# Side-chain changes in a minibinder against a bacterial DUF433 domain-containing protein

Target sequence: MEEMKTNRDDYGPAVATQYAYIAQADGVRGGHAIIAGTRIGVHDVIGLLQNGETVDSVVTQSFPNLTRAQVYECLAYYEDHRGEIDVLVARQMSRETV

Starting binder, 93 residues: DKNDKKEAKKALKQLEPLVKKLKKKIKKKKKSSSKSSSSAEAEELELDLSTLRVLFKMLKLFKSALKSDDANMPDLIEALKEIKRLLRKLERQ

This is the structural model for those sequences.
């Protein structure tokens, strides 16, 4: 546990969720669900996976500071919050197309 | 709330025929360009097809979100407005 690196410096106070690694913080990504201690949104991870990346490619290439446990918890979060995350993924796709 | 969900449903119904119209326009371009081999025309068609694939993925996500109990309806409505602006921009080209 002490040898496991956090993904980023803390960004202000965060409101913990019932998930070990997922939080929401005012002023970070519009208050959307993020991986605690980072600016990486759950929808960033879900979007990559839906575009054909694997858990391996996410943690080795796209977000190399994340652990597999953090990525799997994003998937767990998504299963219970599909509507929330689907909107955010679609919104991000719209902005990337322009 | 219930009014926001109704507004989102209307907005989604307005987008579907616009995307279908764009699909038909691109299909006509594809038929015409199969007789032309200009490199610039092929690149434009590939960009058009890529954009169309993204638009259908977005529609699928919006439909899924509309069915869910946990989507933020104001966020969904704003996202639908954003894609409407994109479609208008594409038609002006």
């Amino acid at each position: 546990m002490e040898e496991m690196k956090t993904n980023r410096d803390d960004y202000g106070p965060a409101v913990a969720t019932q998930y070990a690694y997922i939080a929401q913080a005012d002023g970070v990504r519009g208050g959307h669900a993020i991986i605690a201690g980072t600016r990486i949104g759950v929808h960033d991870v879900i979007g990559l996976l839906q575009n054909g990346e694997t858990v391996d490619s996410v943690v080795t290439q796209s977000f190399p500071n994340l652990t597999r446990a953090q990525v799997y918890e994003c998937l767990a979060y998504y299963e219970d919050h599909r509507g929330e995350i689907d909107v955010l993924v679609a919104r991000q796709m719209s902005r990337e197309t322009v | 709330d219930k009014n926001d969900k109704k507004e989102a449903k209307k907005a989604l119904k307005q987008l579907e025929p616009l995307v279908k119209k764009l699909k038909k326009k691109i299909k006509k371009k594809k038929k015409s360009s199969s007789k032309s081999s200009s490199s610039a025309e092929a690149e434009e068609l590939e960009l058009d097809l890529s954009t169309l694939r993204v638009l259908f993925k977005m529609l699928k996500l919006f439909k899924s979100a509309l069915k869910s109990d946990d989507a933020n309806m104001p966020d969904l409505i704003e996202a639908l407005k954003e894609i409407k602006r994109l479609l208008r921009k594409l038609e002006r080209q």

The site centers on a target helix running from Arg82 to Arg95, with His32, His81, Thr97 and Val98 in nearby loops. The binder faces it with helices 2 and 3 and the loop between them. All structures and outcomes here come from computational predictions of the interface, and none is measured.

Each step makes one change to the current lead, the best design so far. A change carries forward only if it brings a predicted gain.

## Step 1: A65R

Q: Ala65 in binder helix 2 grazes target Gly83, Asp86 and Val87. What does arginine do here?

A: It is predicted to destabilize the complex greatly. The binder cannot be placed reliably, perhaps because a long, charged side chain has no room so near the target helix.

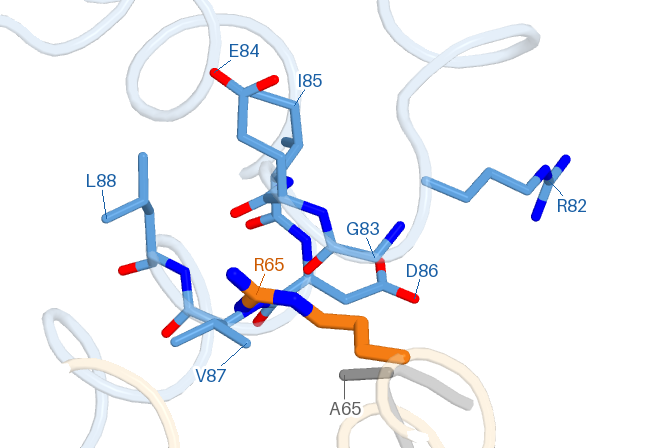
A65R overlaid on the earlier pose near target Gly83, Asp86 and Val87, with the old side chain gray, the new one orange and target residues blue. Here and below, any dashes link polar atoms that lie close in one sampled model; some don't hold up in repeat predictions, and the text doesn't count them.

## Step 2: L61Y

Q: Leu61 in helix 2 rests against target Asp86, Val89 and Ala90. How does tyrosine compare?

A: The result is a predicted loss, with the binding arrangement uncertain. A rigid ring and polar hydroxyl may suit this largely nonpolar patch less well than leucine.

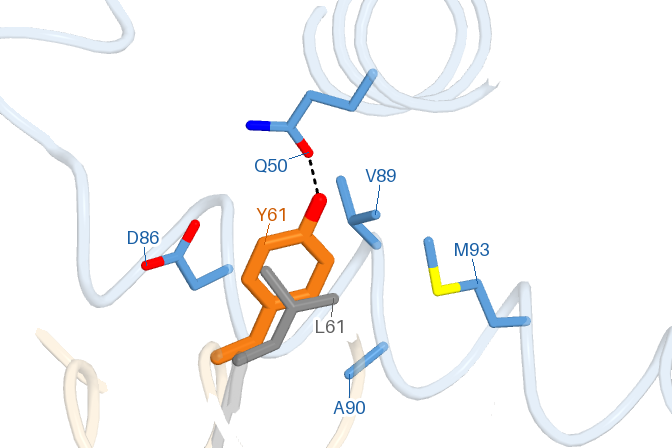
L61Y beside target Asp86, Val89, Ala90 and Met93.

## Step 3: D75Q

Q: Asp75 in binder helix 3 forms a salt bridge with target Arg91. What follows from glutamine?

A: A predicted loss follows, and no dependable placement emerges. Glutamine can hydrogen-bond but is neutral, so the missing charge is a plausible cause.

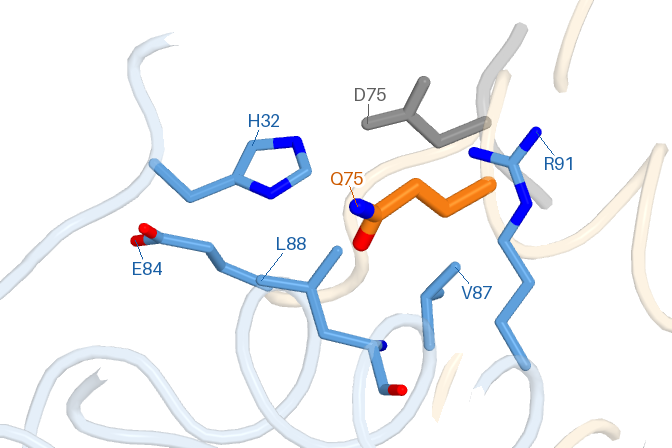
D75Q overlaid on the earlier pose near target His32, Val87 and Arg91.

## Step 4: M58I

Q: Met58 in helix 2 lies against target Ala90, Met93 and Ser94. What happens with isoleucine?

A: M58I is predicted to stabilize the complex and joins the current lead. Ile58 keeps target Met93 and Ser94 but drops Ala90, so added contact is not the explanation. A less flexible hydrophobic side chain may cost less to hold in place.

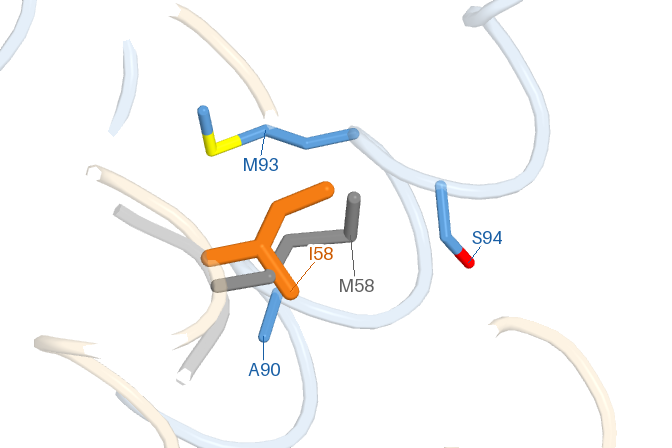
M58I facing target Ala90, Met93 and Ser94.

## Step 5: A71G

Q: Ala71 in the binder loop sits against target Gly83. Does removing its methyl group matter?

A: Yes, the predicted loss is large, and the binder's position becomes uncertain. Glycine probably gives up a close fit while making the loop more flexible.

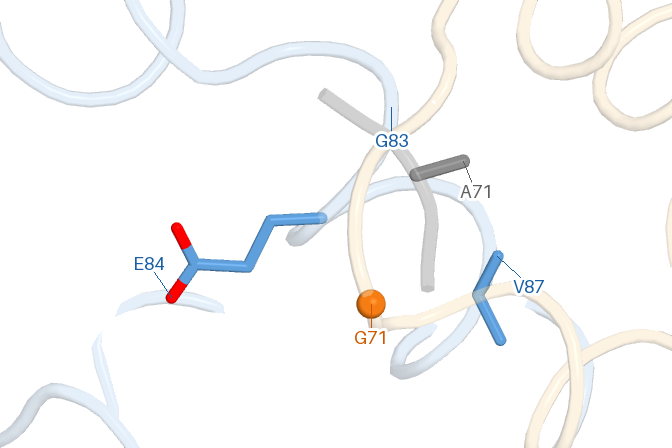
A71G overlaid on the earlier pose near target Gly83, Glu84 and Val87.

## Step 6: L86I

Q: Leu86 in helix 3 touches target Thr97 and Val98. How does its isomer fare?

A: Predicted stability is about the same, so leucine stays. Ile86 keeps target Val98 and trades Thr97 for Ser94, apparently an even exchange.

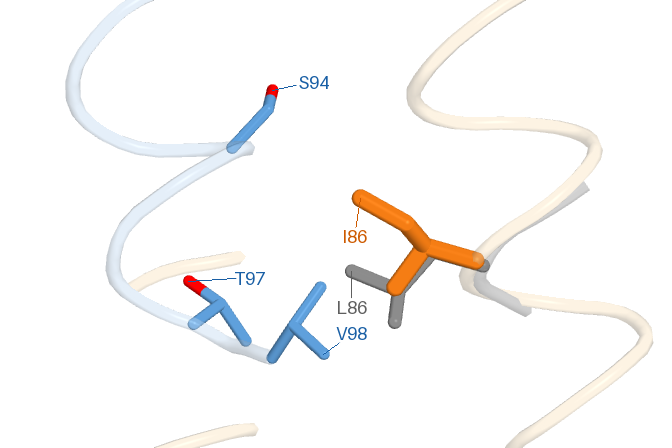
L86I beside target Ser94, Thr97 and Val98.

## Step 7: A79W

Q: Ala79 in helix 3 meets target Arg91. What comes of tryptophan?

A: A large predicted loss, with no trustworthy model of the bound state. Tryptophan can stack on arginine, but where a methyl group already reaches the target, its rings probably cannot fit.

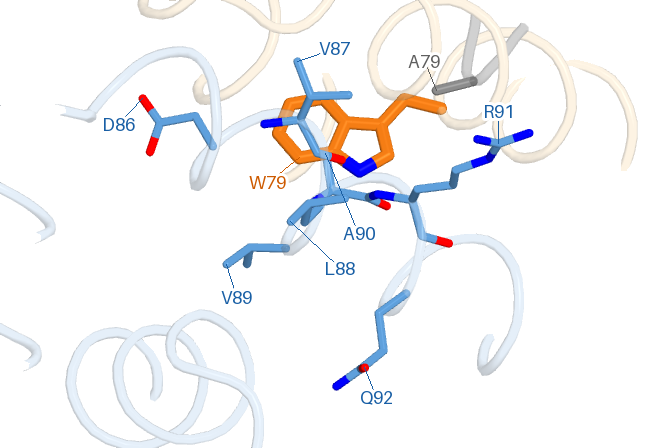
A79W overlaid on the earlier pose near target Val87, Ala90 and Arg91.

## Step 8: D75Q

Q: With Ile58 in place, binder Asp75 only brushes target Val87 and Arg91. What does glutamine do now?

A: It is predicted to destabilize the complex severely, again leaving the pose unresolved. Aspartate's charge or shorter reach seems to matter even when its modelled contacts are faint.

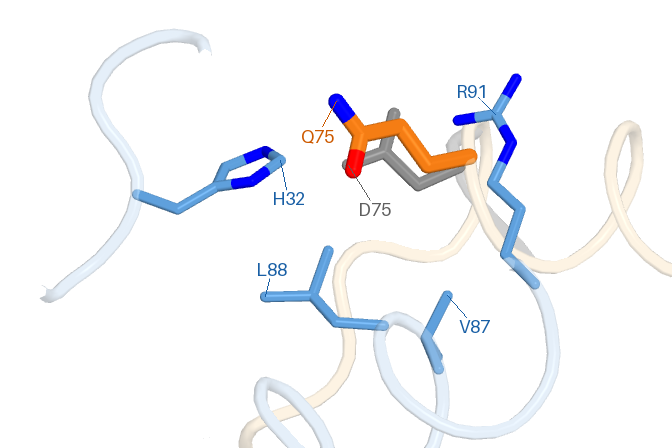
D75Q overlaid on the earlier pose near target Val87, Leu88 and Arg91.

## Step 9: L76I

Q: Leu76 in helix 3 leans on target Val87. Is isoleucine equivalent?

A: No, it brings a predicted loss. Ile76 still meets target Val87, and binder Val54, Phe62 and Asp70 gain contacts. However, binder Glu78 and Glu82 stop packing against target Arg91, and Glu82 loses its salt bridge to Arg95. Branching nearer the backbone may shift helix 3.

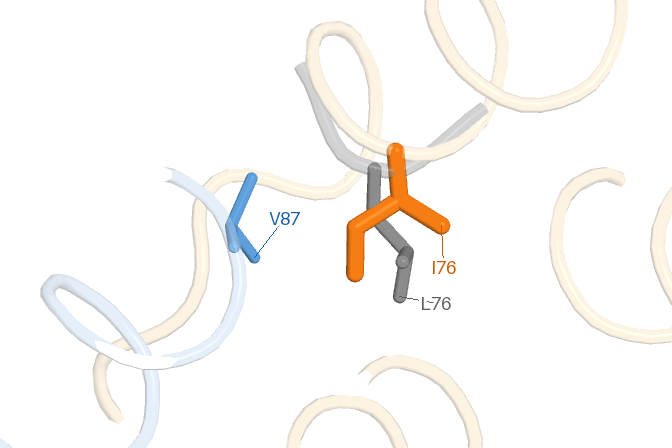
L76I against target Val87.

## Step 10: L86V

Q: Binder Leu86 spans target Thr97 and Val98. What if it shrinks to valine?

A: The prediction is essentially unchanged, and leucine remains. Val86 keeps both contacts, although binder Val54 parts from target Met93 and binder Glu78 from target Arg91. A smaller hydrophobic group appears adequate in this design.

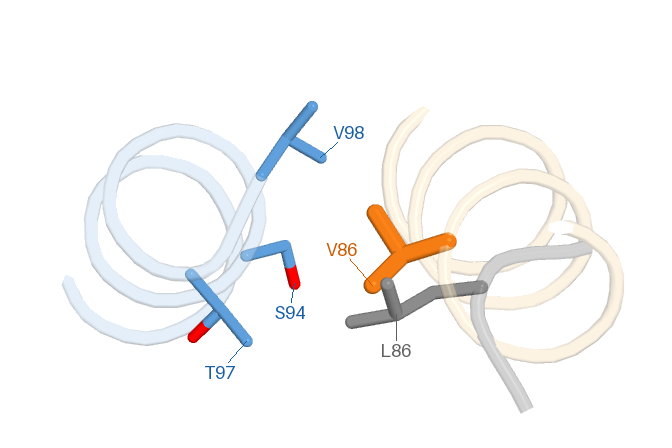
L86V near target Ser94, Thr97 and Val98.

## Step 11: T51N

Q: Thr51 in helix 2 just reaches target Thr97. What is the effect of asparagine?

A: A predicted gain carries T51N into the current lead. Its own contact stays faint, so the benefit may be indirect. Binder Ala65 settles against target Gly83 and Val87, and binder Val54 moves from target Met93 to Thr97. Binder Phe62 and Ile83 leave target Ala90 and Ser94, respectively.

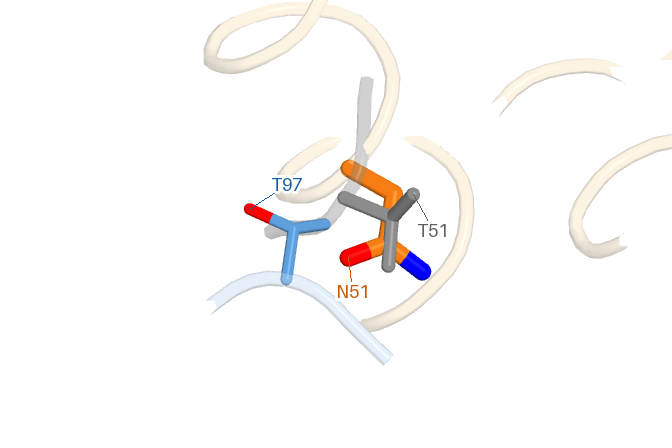
T51N beside target Thr97.

## Step 12: D70Y

Q: Asp70 in the binder loop touches target His81 and Gly83 and hydrogen-bonds to the backbone of Gly83 and Glu84. How does tyrosine fare?

A: It is predicted to destabilize the complex greatly. Tyr70 lies against target Asp80 and His81 without those hydrogen bonds. A compact carboxylate likely suits the exposed backbone amides at the start of the target helix, and a new bond from binder Ser68 to target Gly83 apparently cannot compensate.

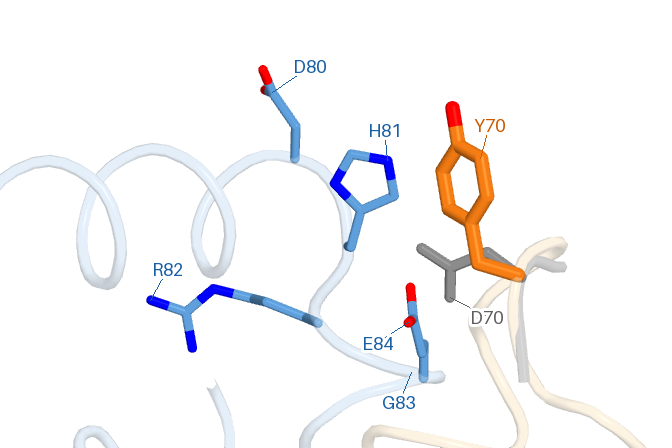
D70Y near target Asp80, His81, Gly83 and Glu84.

## Step 13: S68N

Q: Ser68 in the binder loop skims target Gly83. What does asparagine bring?

A: It brings a predicted loss. Asn68 meets Gly83 more fully, but packing is lost between binder Val54 and target Thr97, and between binder Glu82 and target Arg95. The closer local fit may cost contact at the site's far end.

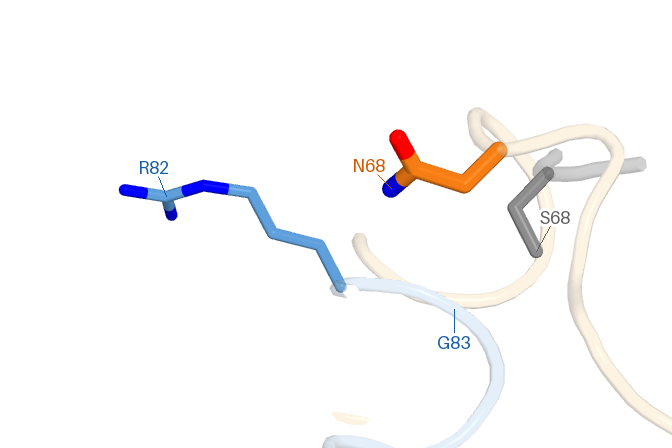
S68N beside target Arg82 and Gly83.

## Step 14: V54N

Q: Val54 in helix 2 now rests on target Thr97. What happens with polar asparagine?

A: The change is predicted to stabilize the complex and is kept. Asn54 lies against target Met93 instead. A small amide may suit a partly exposed position, though no new hydrogen bond to the target explains the gain.

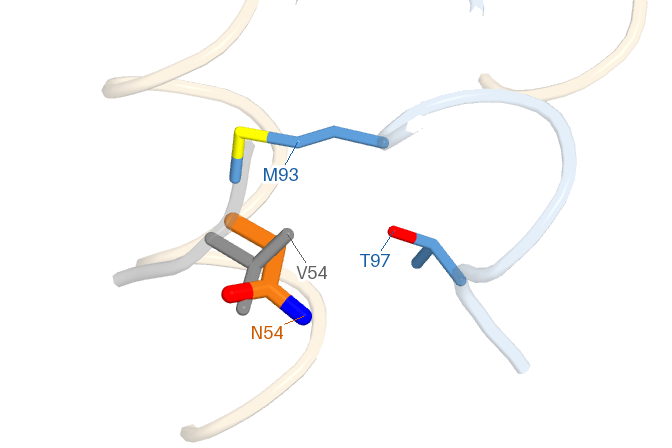
V54N with target Met93 and Thr97.

## Step 15: E78L

Q: Glu78 in helix 3 lies along target Arg91. How does leucine compare?

A: The outcome is a predicted loss, although Leu78 keeps that contact. Glutamate's negative charge probably helps near arginine even without a direct salt bridge.

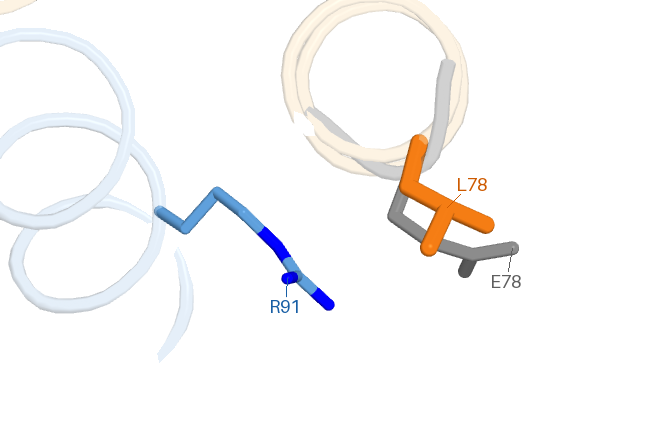
E78L against target Arg91.

## Step 16: S68R

Q: Binder Ser68 still makes only glancing contact with target Gly83. What about arginine?

A: Predicted stability hardly moves, so serine stays. Arg68 reaches target Arg82 and Gly83, while binder Asp70 loses its hydrogen bond to the backbone of target Glu84. The effects may cancel.

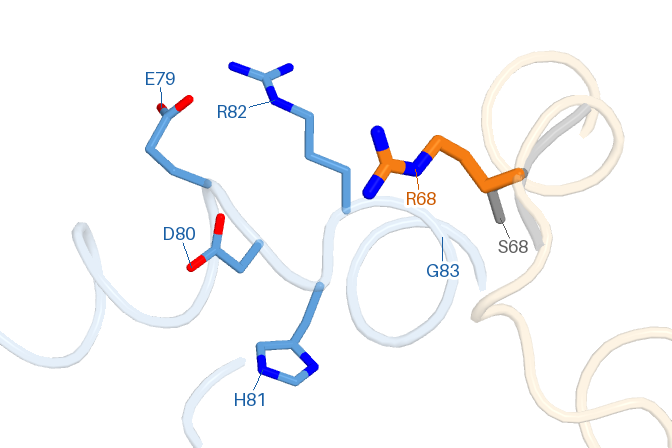
S68R near target His81, Arg82 and Gly83.

## Step 17: L86V

Q: With Asn51 and Asn54 in the binder, Leu86 rests on target Thr97. What does valine do in this setting?

A: This time it is predicted to destabilize the complex. Val86 keeps Thr97, and binder Phe62 and Ile83 regain contacts, but binder Ala65 and Asp75 leave target Val87, with Ala65 also losing Gly83. Tolerance for a shorter side chain seems to depend on how the rest of the binder sits.

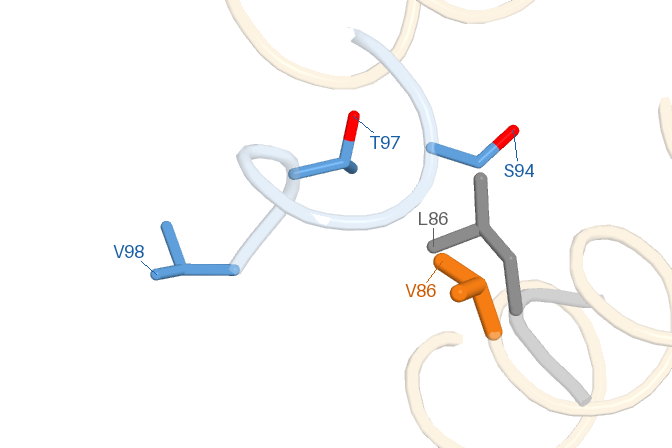
L86V facing target Ser94, Thr97 and Val98.

## Step 18: N54Q

Q: Binder Asn54 contacts target Met93. Does lengthening it by one methylene matter?

A: Yes, it causes a large predicted loss. Gln54 only grazes target Met93 and Thr97, and binder Ala65 and Asp75 lose target Val87, with Asp75 also leaving Leu88. Both side chains are amides, so length and fit likely matter beyond polarity.

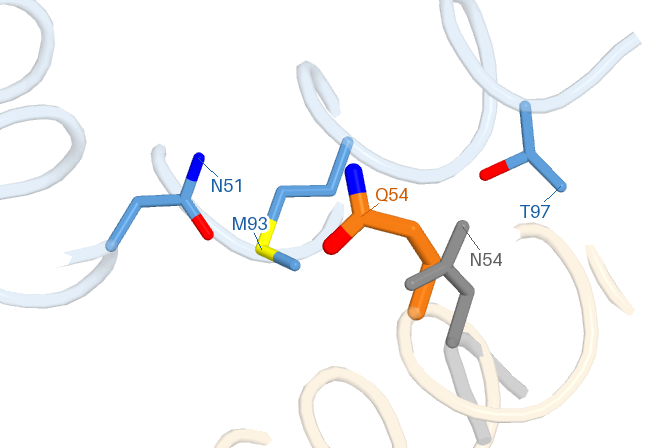
N54Q near the target's Asn51, Met93 and Thr97.

## Step 19: I58M

Q: Binder Ile58 now touches target Ala90, Met93 and Ser94. What if methionine returns?

A: The reversal is predicted to destabilize the complex strongly. Met58 keeps target Met93 and Ser94 but misses Ala90, and binder Ala65 and Asp75 again leave target Val87. Isoleucine is favored in both comparisons, whichever residue touches Ala90, suggesting that its compact shape seats helix 2 better.

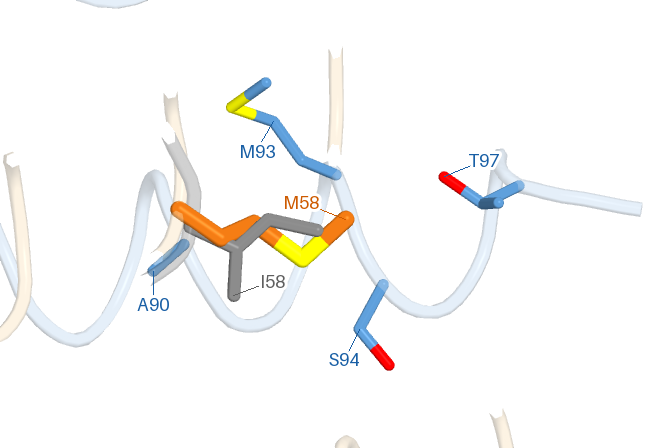
I58M beside target Ala90, Met93 and Ser94.

## The final design

The best design combines M58I, T51N and V54N. It shows a large predicted gain over the start, and its interface is modelled with confidence.

Final sequence: DKNDKKEAKKALKQLEPLVKKLKKKIKKKKKSSSKSSSSAEAEELELDLSNLRNLFKILKLFKSALKSDDANMPDLIEALKEIKRLLRKLERQ

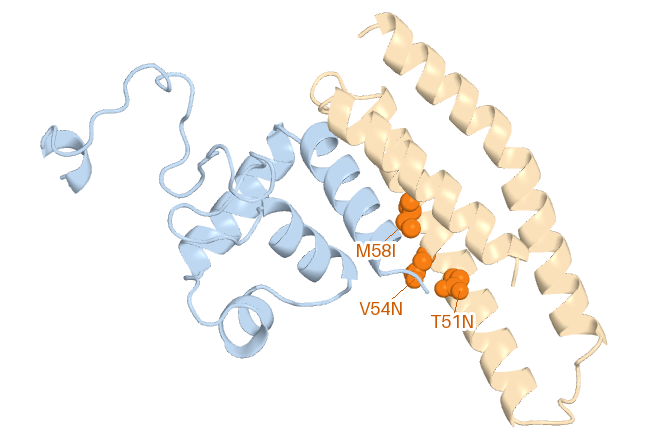
The final complex, with the target pale blue, the binder pale orange and the side chains from T51N, V54N and M58I as orange spheres.

## What this target wants from a binder

Along binder helix 2, the predictions favor aliphatic side chains, Ile58 and Leu61, over the target surface formed by Val89, Ala90 and Met93. Binder Ser64 hydrogen-bonds to target Asp86, though no change tests it. Asparagine is favored at binder positions 51 and 54, beside target Thr97 and Met93.

The predictions also favor acidic side chains in two places. Binder Asp70 engages the backbone at the start of the target helix, while binder Asp75, Glu78 and the untested Glu82 surround target Arg91. Where the chains come close, alanine is preferred at binder positions 65, 71 and 79. Leucine is preferred at 76 and is the most dependable choice at 86.

The computed results argue against bulk at binder positions 61, 65 and 79, glycine at 71, glutamine at 54, and removing the acids at 70, 75 or 78. Enlarging binder Ser68 offers no predicted gain. Several predicted losses pull binder Ala65 and Asp75 off target Val87 while adding contacts elsewhere, so the predictions favor preserving that central fit over simply touching more of the target.